A lysine on a helix of the target, an ACT domain-containing protein from Spirosoma, sits where three antibody loops meet. In the starting design, a glutamate answers its positive charge while a leucine and two phenylalanines lie against it.

Target sequence: MNVNTNAIDWYQVSYAITGFDRPSFVRDIAEVIPQDDTCQLTQLCFEADGVRASGWLTVRVQQKQGFITIDNRLRAVRGIVSVKADQSQFANS

Starting antibody Fv: VH: EVQLVESGGGLVQPGRSLRLSCTASGFTFSKSLMDWVRQAPGKGLEWVAEIETKKHGGHTEYAESVKGRFTISRDDSKSIVYLQMNSLRTEDTALYYCTRFNFSWRDNVNIIALDVWGKGTTVTVSS VL: DIQMTQSPSSVSASVGDRVTITCRASQSEVSEVNWYQQKPGKAPKLLIYKASNLHSGVPSRFSGSGSGTDFTLTISSLQPEDFASYFCQQSLELPLTFGGGTKVEME

Predicted structure:
């Protein structure tokens, strides 16, 4: 079967995140990603010392509304101090 | 200068069809999401439809009040977004605005809003 | 769908007055709430995006605040050109939805 088709480019967003560390902090960040085939977590990397946490979250979404949903949920996570997004409108397909 | 110019409005009888056009200039149209918003005389604003970039699948969405009757489309080679309006009803009477949905991160600022509006084109549906 | 309930529907005010307009979303979240100004016979113009960010070229007398379900647009010292209608709008979900509008009129 030929799997080489016209690819739809997904949105890709990387977030630089800083916040106050707590037992569930990174887990709560990961949970903002909808569990369906239109959203894909591709990177989650955090450093934490029990007081502060900082790291990166990278996601791919099929439609802009998935991105807006993730962005809105992410900014509502308790303990976040800063969220800086770097949007990519193109991902390898 | 960034501009959106709507055309194609007019007076039509209920049940008839009309196609609106919106010509864009001053920005990269093919990388922009485009929306239609309408305003009935003396009323507030109502979102009608949105079309995604072709690169990201060209997905379309509609307000429930127009779903199945209206079709949004785009021609990136001409920088035009269209609204095909079928089975028009008197409640579709409104000033129709073409708008750009800004969905981009620039200078660490993410604007998620309708940031460019045309002057609108009037559709009157009456017997 | 997210409903946006805007109040008041109109305000009578004088030049120099502080004007406050509120908008309530039917669902809670820190959200993508925008504010638009519309003068008679003109298209809406974006003032505030993401609740509190001033759009380019908008005078600093305009400010936005709020989170969760309650959002506020404030004009700190009303100017003659600020007599217009104002709409809030949410961009979190489709359909995009607007508040009913607030007309700011000369007293």

That lysine is Lys64, and its helix continues through Phe67, Ile68, Asp71, Asn72 and Arg75. Antibody residues are marked heavy or light, and unmarked residues are the target's. Numbering is sequential along each chain. All structures and binding changes here are predictions, not measurements. Each step modifies the reference, the best design so far, and is compared with it.

In the heavy Glu50Arg + light Glu32Asp variant, predicted binding is far weaker than in the reference. No reliable pose emerges. Heavy Glu50 forms the salt bridge to Lys64, so arginine probably turns attraction into repulsion, though shortening light Glu32 beside Ile68 may contribute.

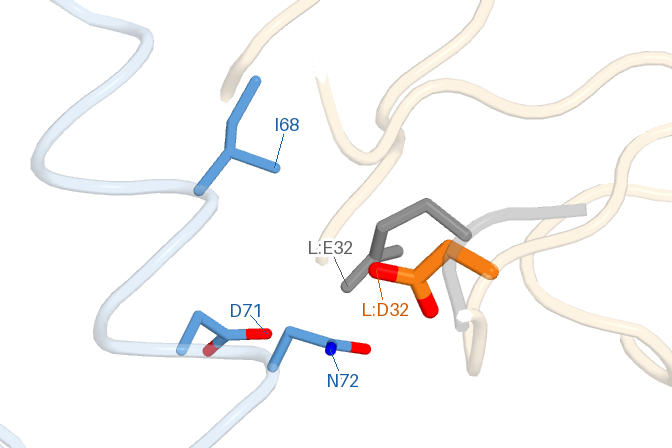
Light Glu32Asp overlaid on the reference pose, with the old side chain gray, the new one orange, and target Ile68, Asp71 and Asn72 blue. The close-ups each come from a single predicted structure, whose polar contacts are dashed; some don't hold up in repeat predictions, and the text doesn't count them.

Modeled binding after light Lys50Gln is about unchanged. Glutamine removes a positive charge near Arg75, and heavy Asn110 gains a hydrogen bond to Asp71, but with no clear net benefit the reference stays.

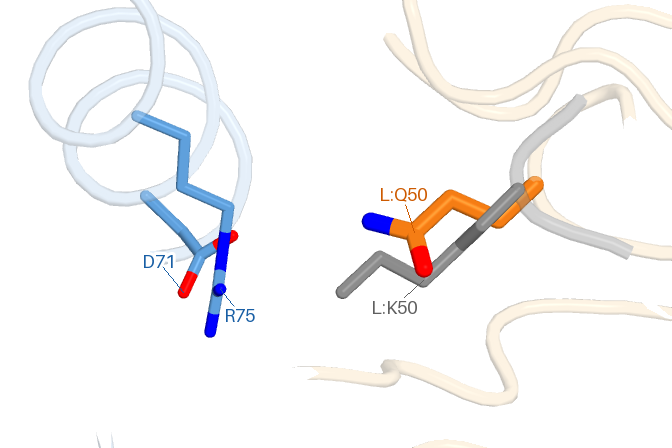
Light Lys50Gln beside target Asp71 and Arg75.

What is modeled next is heavy His56Ala + light Lys50Ala, and it appears to impair binding. The variant's placement is uncertain. Heavy His56 rests against Asp9, Trp10 and Tyr11, which alanine could hardly cover. Since light position 50 tolerates glutamine, the missing ring is the likelier cause.

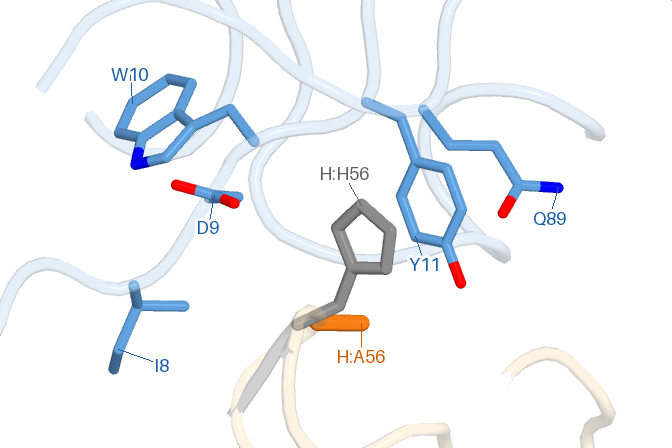
Heavy His56Ala overlaid on the reference pose, near target Asp9, Trp10 and Tyr11.

By the model's reckoning, the heavy Leu33Gly variant is a far weaker binder than the reference. It has no dependable pose. Leucine leans on Lys64, and glycine presumably removes that support while loosening the first heavy loop.

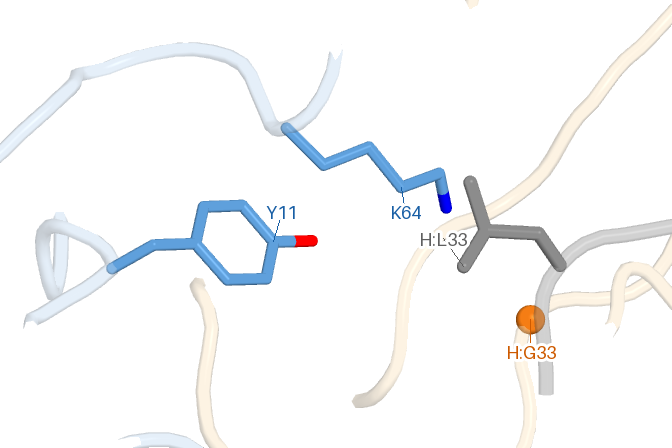
Heavy Leu33Gly with target Tyr11 and Lys64.

Following light Ser31His + light Ser91Phe, the complex is predicted to be more stable. Light His31 keeps the backbone hydrogen bond to Asn72, adds one to Arg75, and lies against both residues and Ala76. Light Phe91 trades a backbone hydrogen bond to Gln65 for nonpolar contact with Ile68. Fuller coverage of the helix plausibly explains the gain, and both substitutions enter the reference.

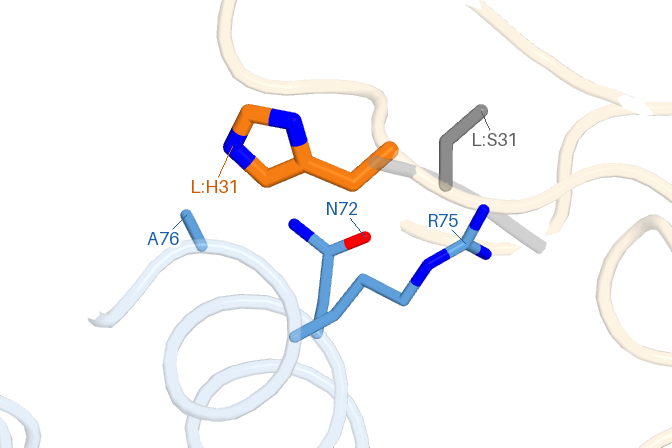
Light Ser31His with target Asn72, Arg75 and Ala76.

Introduce heavy Trp105Met + light Glu32Asp and you get no real shift in computed binding. Methionine keeps Ala85 and Gln87 and reaches Asp86, but loses Val13, Phe67 and a hydrogen bond to the Ala85 backbone. Light Asp32 gains a salt bridge with Arg75. These effects may cancel, and neither substitution is kept.

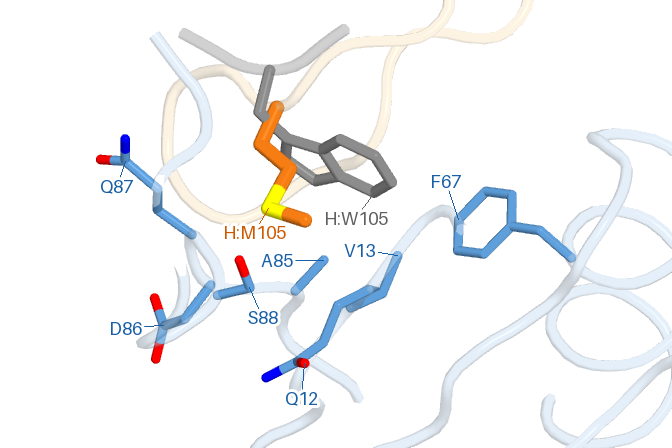
Heavy Trp105Met among target Val13, Phe67, Ala85, Asp86 and Gln87.

In the heavy Glu50Gln + light Leu92Thr variant, the predicted hold on the target is much weaker. No trustworthy pose results. Neutral glutamine cannot form the Lys64 salt bridge, and threonine offers Asn72 less surface than leucine does. Either loss could be responsible.

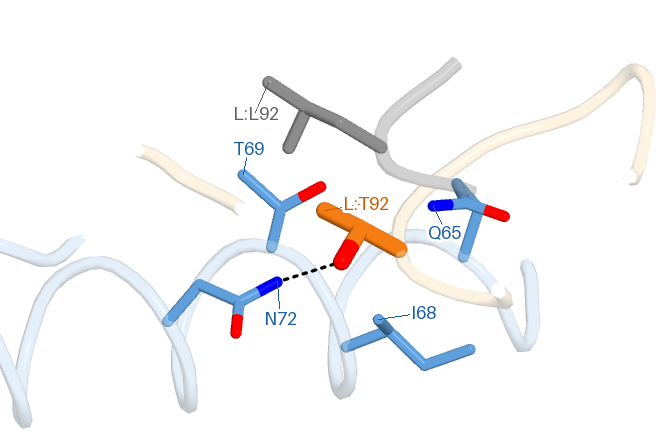
Light Leu92Thr near target Gln65, Ile68 and Asn72.

Computed binding after heavy His56Leu + light Phe91Asp is sharply reduced. With the pose unresolved, the old contacts suggest two causes: leucine replaces the flat ring against Asp9, Trp10 and Tyr11, and aspartate brings a charge up to nonpolar Ile68.

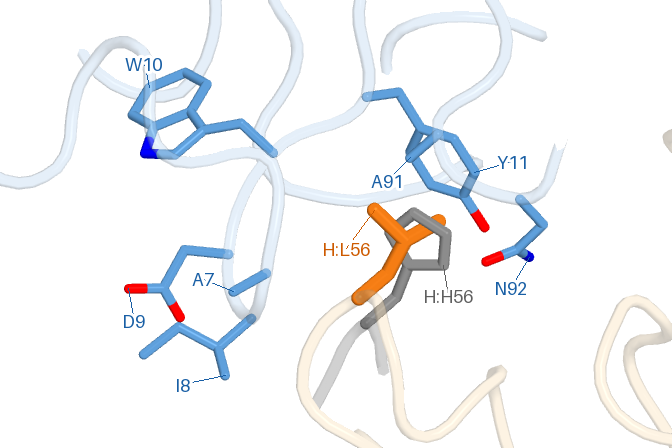
Heavy His56Leu beside target Asp9, Trp10 and Tyr11.

Modeled in this step is light Ala51Glu + light Leu92Tyr, which appears to impair binding severely. The complex cannot be placed with confidence. Light Ala51 only grazes Arg75, whereas light Leu92 touches Asn72 and makes a backbone hydrogen bond to Gln65. Tyrosine may crowd the helix, though the added charge cannot be excluded.

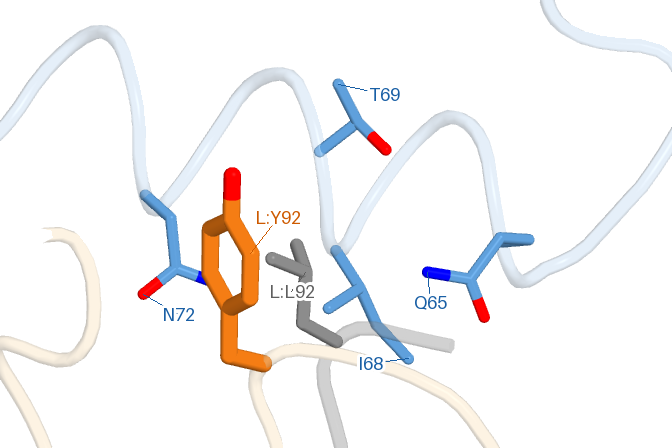
Light Leu92Tyr with target Gln65, Ile68 and Asn72.

The model rates light Lys50Asn + light Leu92Met a far weaker binder than the reference. In the current reference, light Lys50 forms a salt bridge with Asp71, and asparagine makes no lasting contact in its place. Methionine still meets Asn72 but loses the backbone hydrogen bond to Gln65. Light His31 also loses its bond to Asn72, suggesting a wider loosening along the helix.

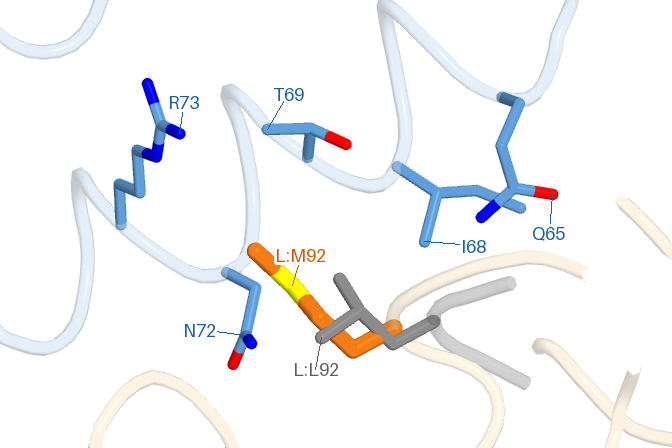
Light Leu92Met near target Gln65, Ile68 and Asn72.

Following heavy Ser32Phe + heavy Phe103Leu, the modeled complex is more stable, and this becomes the reference. Heavy position 32 has no consistent target contact before or after, and heavy Leu103 meets Tyr11, Lys64, Phe67 and Ile68, just as phenylalanine does. Nearby, heavy Asn110 gains Phe67 while heavy Trp105 leaves Val13, Phe67 and Ala85. The contacts do not clearly explain the gain.

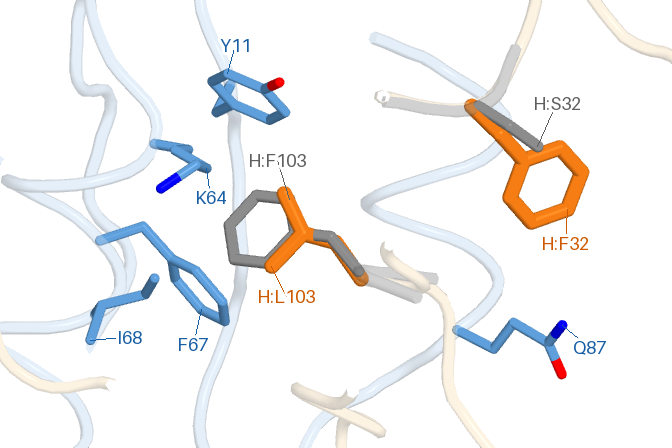
Heavy Ser32Phe + heavy Phe103Leu with target Tyr11, Lys64, Phe67 and Ile68.

Introduce heavy Asn110Leu + light Phe91Ser and you get a decline in predicted binding. Leucine touches Phe67 and Asp71, but heavy Ile112 loses both. Serine scarcely reaches Ile68, which also loses heavy Phe101, so the helix seems less well covered.

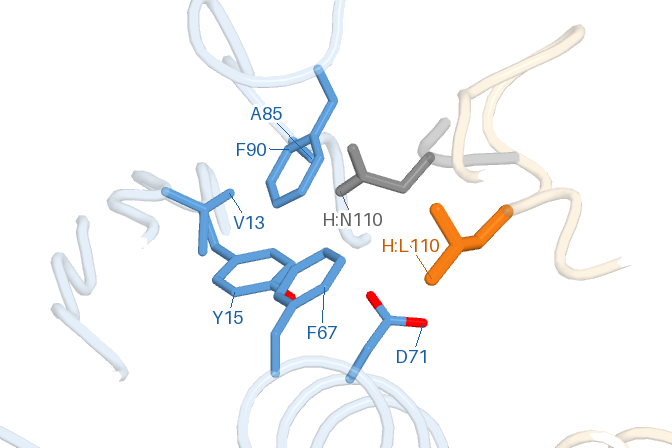
Heavy Asn110Leu near target Phe67 and Asp71.

In the light Lys50Asp variant, computed binding is far weaker than in the reference. The salt bridge with Asp71 disappears, and aspartate finds no stable partner. The two negative charges probably repel.

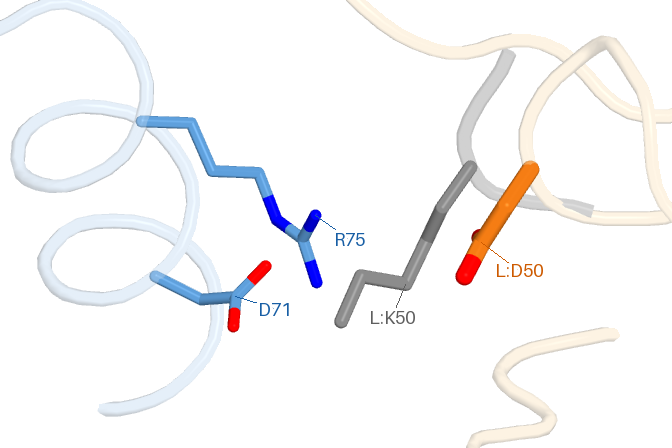
Light Lys50Asp with target Asp71 and Arg75.

Predicted binding after heavy Asn110Leu alone is reduced. Leucine keeps the Phe67 contact, yet heavy Ile112 again loses Phe67 and Asp71, and heavy Phe101 loses Ile68. This substitution is costly even with light Phe91 in place, apparently because it unsettles its neighbors.

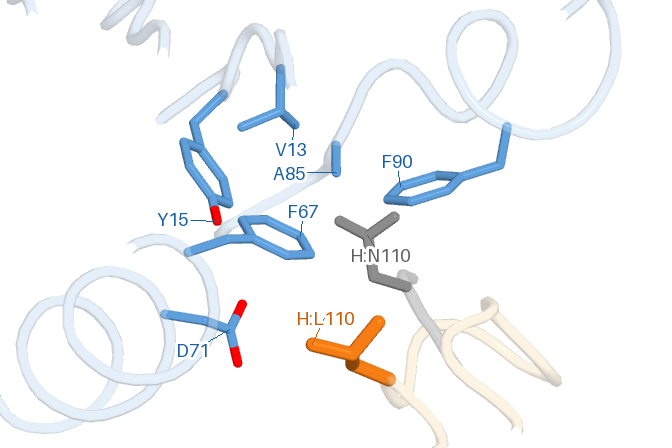
Heavy Asn110Leu among target Val13, Phe67, Asp71 and Ala85.

What is modeled here is heavy His56Tyr, and it appears to impair binding greatly. Tyrosine retains Asp9, Trp10 and Tyr11 and even adds a hydrogen bond to the Ala91 backbone. However, heavy Ile112 loses Phe67 and Asp71, and light His31 loses its bond to Asn72. The larger ring may shift how the whole antibody sits.

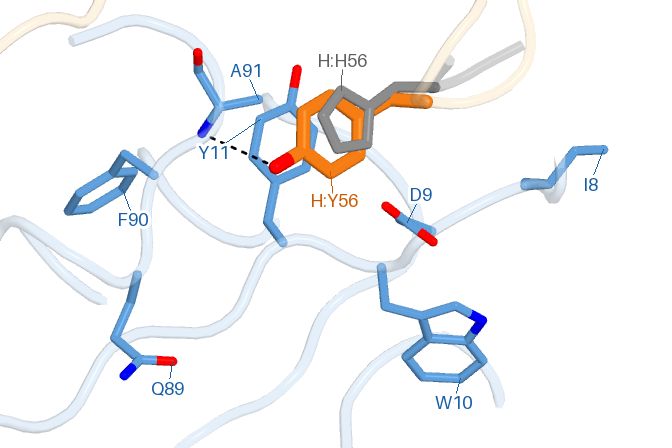
Heavy His56Tyr with target Asp9, Trp10, Tyr11 and Ala91.

By the model's reckoning, the light His31Ser variant is a weaker binder than the reference. Serine still hydrogen-bonds to Asn72 but lacks histidine's broader contact with Asn72 and Ala76. This reversion isolates light position 31 and suggests that the ring's surface matters.

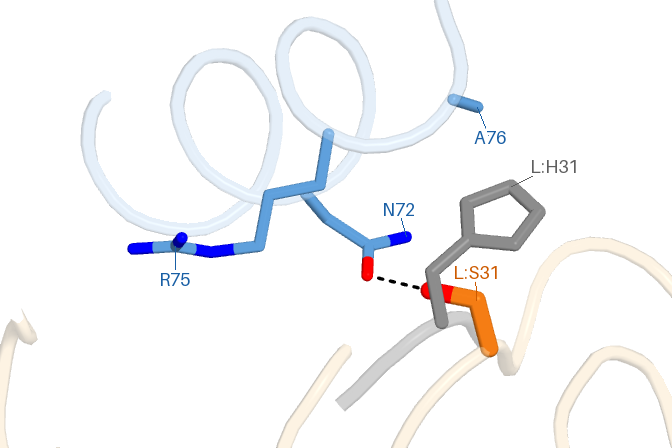
Light His31Ser beside target Asn72, Arg75 and Ala76.

Following heavy Trp105Leu, the complex is predicted to be more stable, and the substitution is kept. Tryptophan touches Gln87 and Phe90, whereas leucine lies along Ala85, Asp86 and Gln87. Heavy Asn108 gains a hydrogen bond to the Ala85 backbone, perhaps because the smaller side chain lets the loop settle closer.

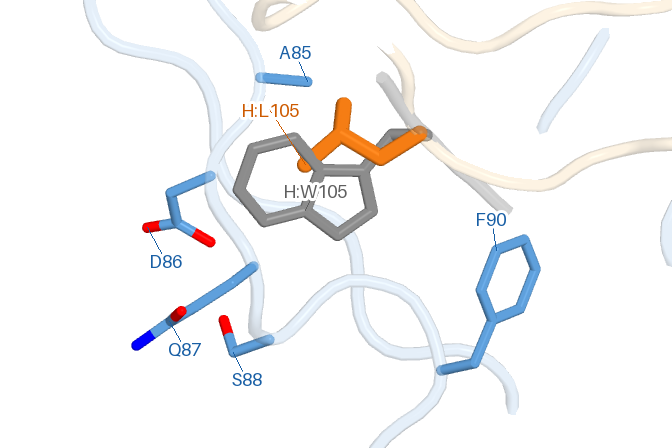
Heavy Trp105Leu with target Ala85, Asp86, Gln87 and Phe90.

The best design of the series therefore carries heavy Ser32Phe + Phe103Leu + Trp105Leu and light Ser31His + Ser91Phe. It is predicted to bind far better than the start, with a confidently modeled interface.

Final sequence: VH: EVQLVESGGGLVQPGRSLRLSCTASGFTFSKFLMDWVRQAPGKGLEWVAEIETKKHGGHTEYAESVKGRFTISRDDSKSIVYLQMNSLRTEDTALYYCTRFNLSLRDNVNIIALDVWGKGTTVTVSS VL: DIQMTQSPSSVSASVGDRVTITCRASQSEVHEVNWYQQKPGKAPKLLIYKASNLHSGVPSRFSGSGSGTDFTLTISSLQPEDFASYFCQQFLELPLTFGGGTKVEME

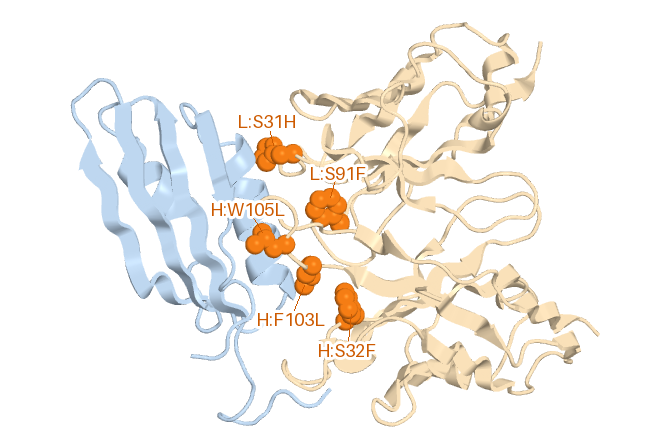
The final complex, with the target pale blue, the antibody pale orange, and side chains that differ from the start as orange spheres.

For this target, the predictions favor a negative heavy Glu50 and a nonpolar heavy Leu33 around Lys64, with a positive light Lys50 where it can pair with Asp71. Along the rest of the helix they favor histidine at light 31 and nonpolar cover from light Phe91, light Leu92 and heavy Phe101, Leu103 and Ile112. The case for that cover, as for heavy Glu50, rests on contacts and paired substitutions. Histidine at heavy 56 suits Asp9 through Tyr11, and leucine at heavy 105 suits Ala85 through Gln87.

The predictions disfavor breaking either salt bridge, cutting heavy Leu33 down to glycine, replacing heavy His56 or light Leu92, and putting leucine in place of polar heavy Asn110. They also argue against adding a local contact at the cost of the neighbors' hold on the helix.